# Tuning an antibody against a PadR family regulator

The starting design is an antibody Fv that sits on a PadR family transcriptional regulator from Micrococcales, with its heavy chain supplying most of the interface.

Target: MSRIQAQQDAQLTRAVLPLLTLTLLADEESYGYQLIERLADLGLEVTTGLMYPLLSRLERDGMVSTRMVPSTSGPPRKYFALTEDGHTTRASVRQQWQIVATAVDLATEKENTPHA

Starting design: VH: EVQLLESGGGLVQPGGSLRLSCAASGFELIDFHMSWVRQAPGKGLEWVSSIEPELGTTYYADSVKGRFTISRDNSKNTLYLQMNSLRAEDTAVYYCARKPFFDKDPEYRDAVWGQGTTVTVSS VL: QAVLTQPASLSASPGASASLTCTLRSGFRVRSRSIYWYQQKPGSPPQYLLRYVSDSFKQQGSGVPSRFSGSKDASANAGILLISGLQSEDEADYYCMITHDSRYVFGGGTKLTVL

In silico complex, binder last:
Amino acid sequence: MSRIQAQQDAQLTRAVLPLLTLTLLADEESYGYQLIERLADLGLEVTTGLMYPLLSRLERDGMVSTRMVPSTSGPPRKYFALTEDGHTTRASVRQQWQIVATAVDLATEKENTPHA
Amino acid sequence: EVQLLESGGGLVQPGGSLRLSCAASGFELIDFHMSWVRQAPGKGLEWVSSIEPELGTTYYADSVKGRFTISRDNSKNTLYLQMNSLRAEDTAVYYCARKPFFDKDPEYRDAVWGQGTTVTVSS
Amino acid sequence: QAVLTQPASLSASPGASASLTCTLRSGFRVRSRSIYWYQQKPGSPPQYLLRYVSDSFKQQGSGVPSRFSGSKDASANAGILLISGLQSEDEADYYCMITHDSRYVFGGGTKLTVL
């Protein structure tokens, strides 16, 4: 196992990572390590040990499909793309995220009342 | 202390071969995205090759593809660049570099570069 | 068409500020990229300065003074390195970098002169 210790909370990361992965793939298909770099560009560090099992599960569950794509800089790589079920699942999970995010925002606003 | 120490540079004729080494200390190479970056005299920085953490997938710039091979020996914690079919335009200082990572620990957070090793390709 | 474009040179006075730009080619979006900045003095290897994604996600290199800071100008599609309170030792070459398709992509560098 890697010695690298990401800055963010592991439980929160595991909870949101499927939605983030589906959302990135909805924008553009990617290979596994590219997804790790794309997440890092959003400020979220994840390891191969976290990302690759998720991708395997998404493929097994029919949320993503795969194909081998030539690379200009290295060997052919396994690319992931959303299936129709993947797009449907992303939309559903994003809606559920909005419910949770709204609840957090409402609770936080009450804690930060101007009259405190 | 985290360090990278390159070696193996020298003078070589066009068409020749050279192997560069990069000894790492203070961290495990397998945990990091590692790269070779070169700088020709009076020029800017040019990425040459990279190797991913763990699985070790390798990548090459178009200018070196088919001629250069990046590798690592995890037991010696050493990164290598095998350079074949060398050309005059390969003349440069070659740096070994570790990619930064958003980590709580400064030892794993910062980008780290070696001092460089000079390769001169001349007849 | 270079992926990253930096002005070749910039001059500023001691104590002033310098704003170094790193413009991404059309087809790349600065808002979707970490922008890495490196300083290089003659005869020395590059030194990591900072990485900027957003005000919430940024990282100063160890030992790098707080007068070095990063930002982005989305309307110009550019990363920005701001050096405030310029000192003579800030005279150096400055490179920006992004990662793309598992490659490092460097700008051409800016030579900063402190007069």

Numbering is sequential along each chain. The heavy-chain CDR-H3 loop lies against the target's N-terminal segment and E45, while CDR-H2 reaches target Y33, Y52 and R77. The light chain hydrogen-bonds to target Y31 and D41. All structures and outcomes here are computed, not measured.

## Trial 1: light-chain D101->N

Light-chain D101, in CDR-L3, hydrogen-bonds to target Y31. How would binding shift with asparagine in its place?

Prediction: It would likely weaken sharply.

The variant has no reliable pose. Asparagine keeps the size but drops the charge, which suggests that the carboxylate matters here.

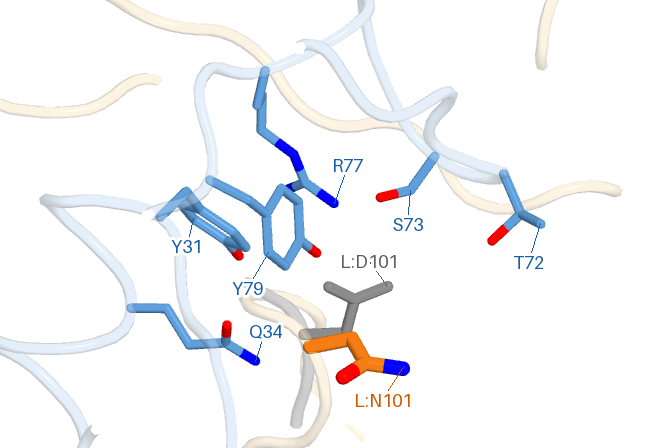
Light-chain D101->N laid onto the earlier pose near target Y31, Q34 and R77, with the old side chain gray, the new one orange and the target blue. Each close-up shows one of several predicted models, with close polar atoms joined by dashes; the text goes by what most predictions agree on, which may be fewer bonds.

## Trial 2: heavy-chain F101->T/F102->L/K104->E, light-chain F57->I

In heavy-chain CDR-H3, F101 touches target I4, A6 and E45, F102 contacts E45, and K104 meets Q7. Light-chain F57 rests on target G43. Are these replacements a gain, a loss or a wash?

Prediction: A wash, so the starting design stays.

Heavy-chain T101 keeps only target I4, L102 spreads over A40 and G43 through E45, and E104 makes a backbone hydrogen bond with Q5. Light-chain I57 moves to target L42. The new contacts may offset the losses, including light-chain R51's salt bridge to target E45.

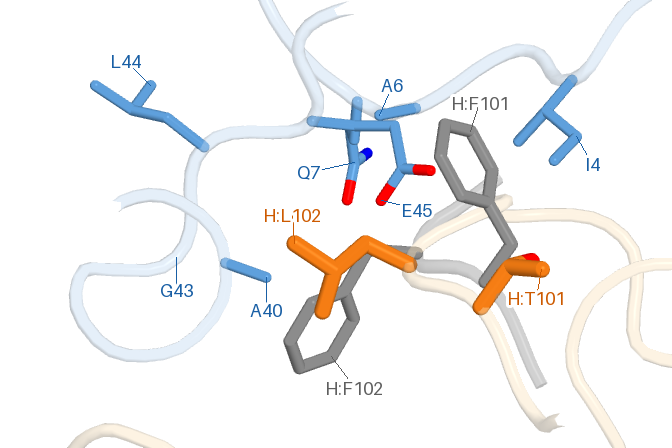
Heavy-chain F101->T/F102->L beside target I4, A40 and E45.

## Trial 3: heavy-chain F32->M/L55->R, light-chain S32->Y/S102->N

Heavy-chain F32 and L55 lie against target I4 and Y52, respectively. Light-chain S32 grazes target D41, and light-chain S102 hydrogen-bonds to Y31. Does this set raise, lower or preserve binding?

Prediction: It lowers it greatly.

No dependable pose emerges. Disturbed hydrophobic packing or crowding where the serines sit could be responsible, but no replacement can be singled out.

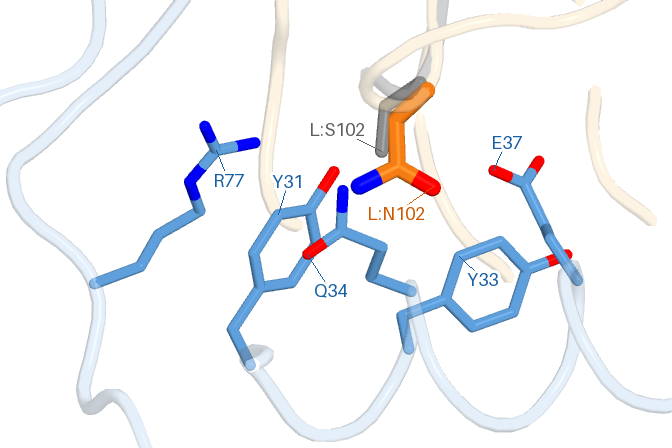
Light-chain S102->N laid onto the earlier pose near target Y31, Q34 and E37.

## Trial 4: heavy-chain D103->S

Heavy-chain D103, in CDR-H3, leans on target Q5 and hydrogen-bonds to its backbone. What would serine do to binding?

Prediction: It would probably strengthen it, and the replacement carries forward.

Serine keeps the backbone bond. Heavy-chain F102 now touches target Q7 and heavy-chain E52 bonds to Y52, although light-chain S34 loses a bond to D41. A small hydroxyl may serve this uncharged partner without the cost of stripping water from a carboxylate.

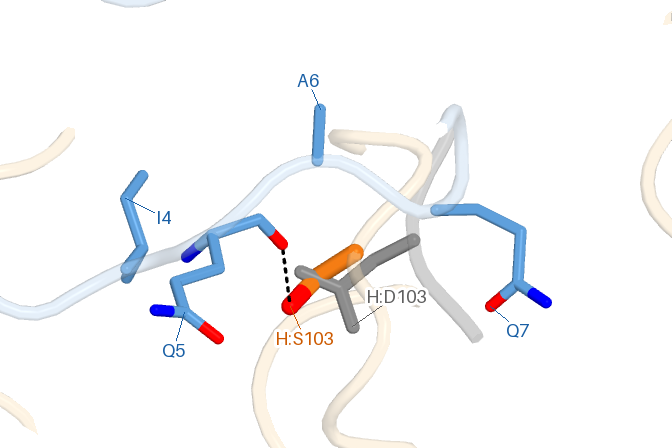
Heavy-chain D103->S beside target I4 through Q7.

## Trial 5: light-chain S32->R

Light-chain S32, in CDR-L1, only brushes target D41. A quick check on arginine here: gain, loss or wash?

Prediction: A gain, giving the best design so far.

The arginine lands near target R38, a like charge, so its direct contacts do not explain the result. The benefit may be indirect, since heavy-chain F101 picks up target V46.

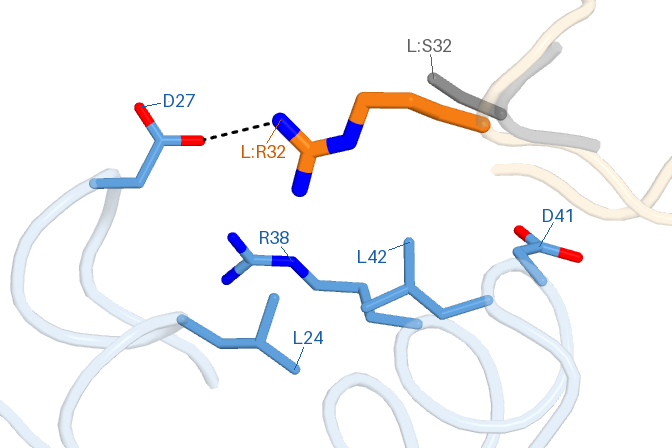
Light-chain S32->R among target D27, R38 and D41.

## Trial 6: heavy-chain E52->M/K99->N/F101->Y/K104->W

On the heavy chain, E52 touches target Y33 and bonds to Y52, while K99 forms a salt bridge with target E37. Heavy-chain F101 nestles among target I4, A6 and E45 through T47, and heavy-chain K104 contacts Q5 and Q7. Is binding raised, lowered or preserved by replacing all four?

Prediction: It is lowered by a wide margin.

The binder cannot be placed with confidence. Losing polar pairings or enlarging well-packed side chains might each contribute.

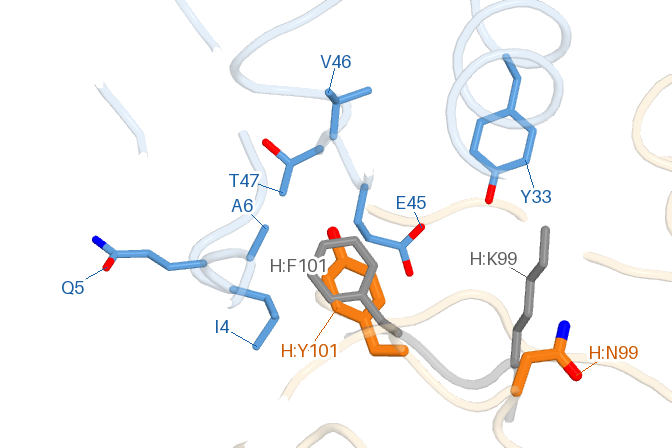
Heavy-chain K99->N/F101->Y laid onto the earlier pose near target I4, Y33 and V46.

## Trial 7: heavy-chain H33->L

Heavy-chain H33, in CDR-H1, sits against target Y33. How would binding respond to leucine?

Prediction: It would probably strengthen, so leucine stays.

The partner is still target Y33. A nonpolar side chain plausibly suits that aromatic ring better than the more polar histidine does.

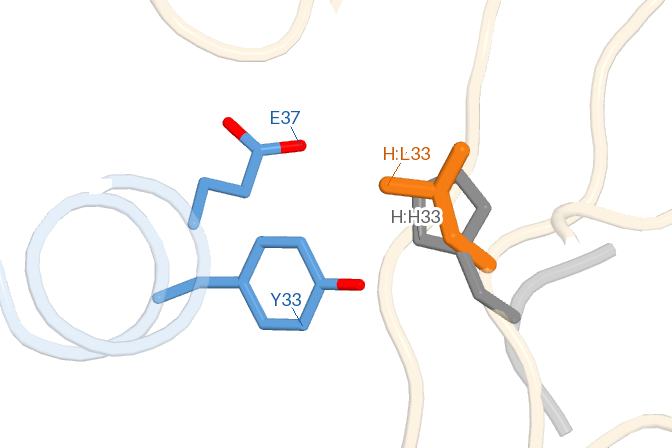
Heavy-chain H33->L beside target Y33 and E37.

## Trial 8: heavy-chain D31->L/E54->H/K104->Y, light-chain S102->E

On the heavy chain, D31 touches target I4, E54 touches target T48, and K104 lies along target Q5 and A6. The backbone of light-chain S102 bonds to target E37. Is this combination a gain, a loss or a wash?

Prediction: A large loss.

Heavy-chain L31 keeps target I4, but H54 nearly lets go of T48, and Y104 shifts from Q5 to Q7. Light-chain E102 turns to target Y31 and Y33. Looser packing around target T48, or an added negative charge near E37, may outweigh the new contacts.

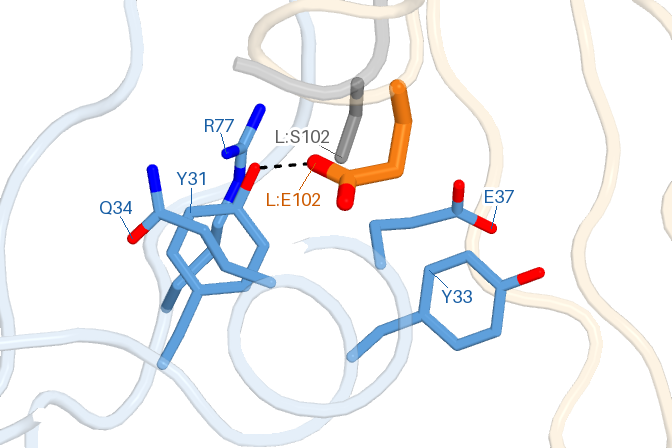
Light-chain S102->E among target Y31, Y33 and E37.

## Trial 9: heavy-chain E28->T

Heavy-chain E28, in CDR-H1, has no lasting contact with the target. Does threonine raise, lower or preserve binding?

Prediction: It lowers it.

Threonine finds no steady partner either. Elsewhere, the heavy chain gains contacts with target S73 and P75 but loses packing against V46 and Q7. The effect seems indirect, and nothing local explains it.

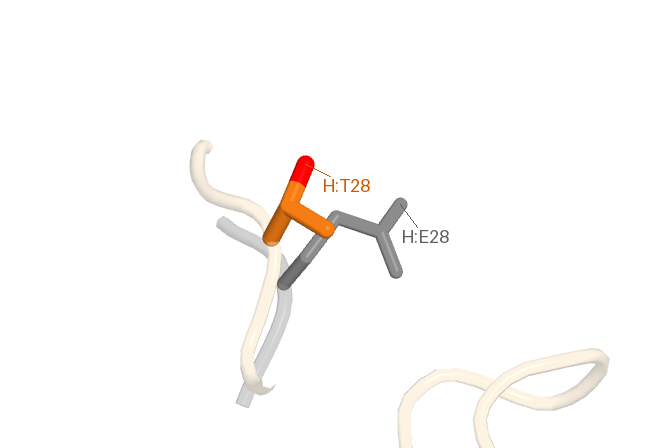
Heavy-chain E28->T, with no target residue near enough to draw.

## Trial 10: heavy-chain T57->W

Heavy-chain T57, in CDR-H2, rests against target R77. How would binding shift with tryptophan?

Prediction: It would probably not shift, so threonine remains.

The ring settles on target P75 instead. It appears to trade one contact for another, with no net reward for the extra bulk.

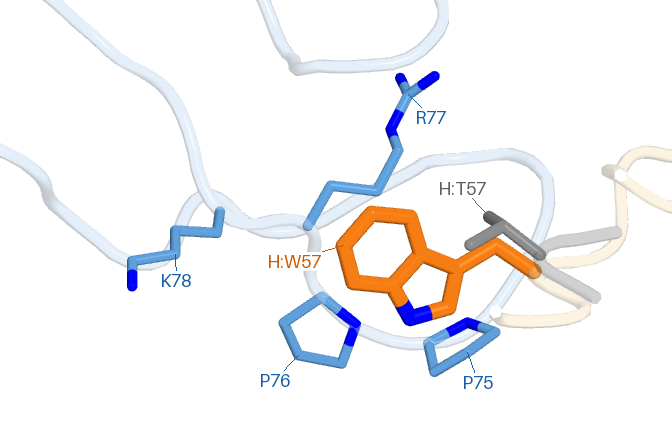
Heavy-chain T57->W beside target P75, P76 and R77.

## Trial 11: heavy-chain F101->R/F102->H, light-chain T99->Y/D101->Y

Heavy-chain F101 and F102 span the target's N-terminal segment and its E45 loop. Light-chain T99 skims target E37 and D41, while light-chain D101 bonds to Y31 and forms a salt bridge with R77. Taken together: gain, loss or wash?

Prediction: A loss.

The pose shifts, and CDR-H1 loses packing against target I4 and Y33. Heavy-chain R101 has no stable partner, while H102 touches target A40 and E45. Light-chain Y99 grazes target D41, and light-chain Y101 moves to target E28 and Q34. Lost aromatic packing and the missing salt bridge are both plausible causes.

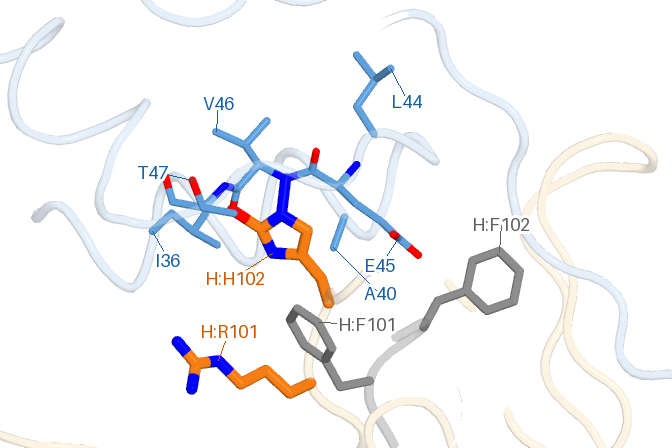
Heavy-chain F101->R/F102->H near target A40, E45 and V46, with the old binder laid onto the new pose.

## Trial 12: heavy-chain T57->N/Y59->E/P100->A, light-chain S34->T

Heavy-chain T57 and Y59 both touch target R77, and the tyrosine also meets target Y31. Heavy-chain P100 just reaches target E45. Light-chain S34 hydrogen-bonds with target A40 and D41. Do these replacements raise, lower or preserve binding?

Prediction: They raise it, and all four join the best design so far.

Heavy-chain N57 bonds to the backbone of target P75 and P76, while heavy-chain E59 and E52 form salt bridges with R77. Heavy-chain A100 makes no persistent contact, and light-chain T34 bonds to target D41. Better charge matching around target R77 is a likely explanation, though this trial cannot divide the credit.

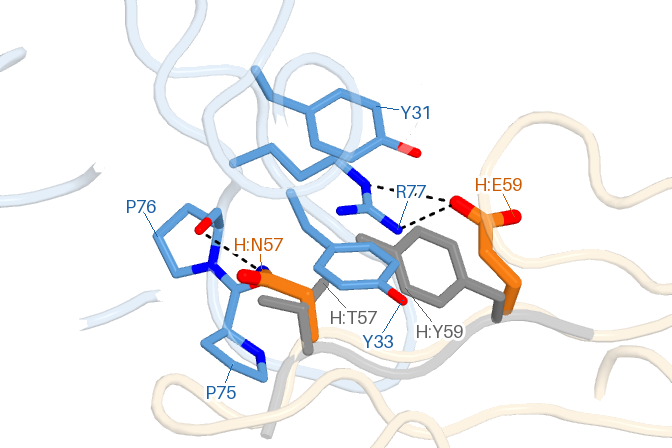
Heavy-chain T57->N/Y59->E beside target P75, P76 and R77.

## Trial 13: light-chain T34->S

Light-chain T34, in CDR-L1, bonds to target D41 through both backbone and side chain. How would binding change on returning to serine?

Prediction: It would probably hold steady, so threonine stays.

Serine makes the same bonds, and light-chain R51 regains its salt bridge with target E45. The methyl group looks dispensable, which suggests that the previous gain comes from among the heavy-chain replacements.

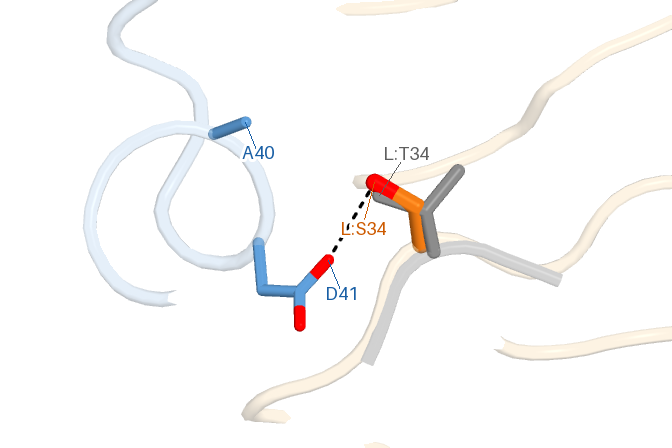
Light-chain T34->S beside target A40 and D41.

## Trial 14: heavy-chain L33->I/P53->M/Y108->I, light-chain S102->Y

Heavy-chain L33 and P53 press against target Y33, with the proline also touching T48. Heavy-chain Y108 meets target I4, and the backbone of light-chain S102 bonds to target E37. Gain, loss or wash?

Prediction: A large loss.

There is no trustworthy pose to inspect. Altered shapes around target Y33 or a bulky ring in CDR-L3 could spoil the fit, but the cause is unresolved.

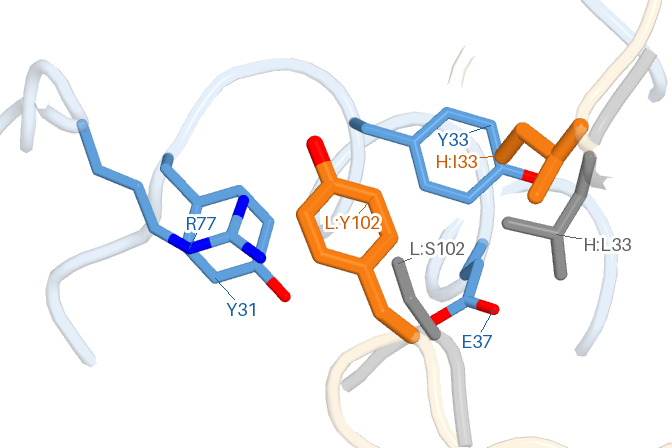
Heavy-chain L33->I and light-chain S102->Y laid onto the earlier pose near target Y31, Y33 and E37.

## The resulting design

The best design overall carries heavy-chain H33->L/T57->N/Y59->E/P100->A/D103->S and light-chain S32->R/S34->T. It is predicted to bind far better than the start, with a confidently modelled interface.

Final design: VH: EVQLLESGGGLVQPGGSLRLSCAASGFELIDFLMSWVRQAPGKGLEWVSSIEPELGNTEYADSVKGRFTISRDNSKNTLYLQMNSLRAEDTAVYYCARKAFFSKDPEYRDAVWGQGTTVTVSS VL: QAVLTQPASLSASPGASASLTCTLRSGFRVRRRTIYWYQQKPGSPPQYLLRYVSDSFKQQGSGVPSRFSGSKDASANAGILLISGLQSEDEADYYCMITHDSRYVFGGGTKLTVL

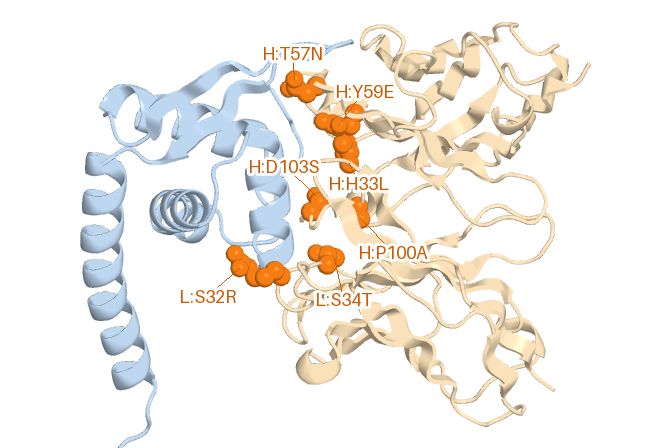
The whole final complex, with the target pale blue, the binder pale orange and side chains that differ from the start as orange spheres.

## What this target wants

On the heavy chain, the predictions favor nonpolar leucine at 33 against target Y33 and small, neutral serine at 103 beside the backbone of target Q5. Heavy-chain aromatics F32, F101 and Y108 gather around target I4, although one combination gives up F101 at no net cost. Around target R77, the favored arrangement is acidic heavy-chain E52 and E59, with N57 bonding to the nearby backbone. Extra bulk at 57 brings no predicted benefit.

On the light chain, the predictions favor aspartate at 101, a small hydroxyl at 34 for target D41, and arginine at 32, whose role is unclear.

They argue against neutralizing light-chain D101 or assuming that heavy-chain E28 is free to change because it lacks contacts. Enlarging light-chain S102 also looks risky: every variant that does so is predicted to bind far worse, though always alongside other replacements.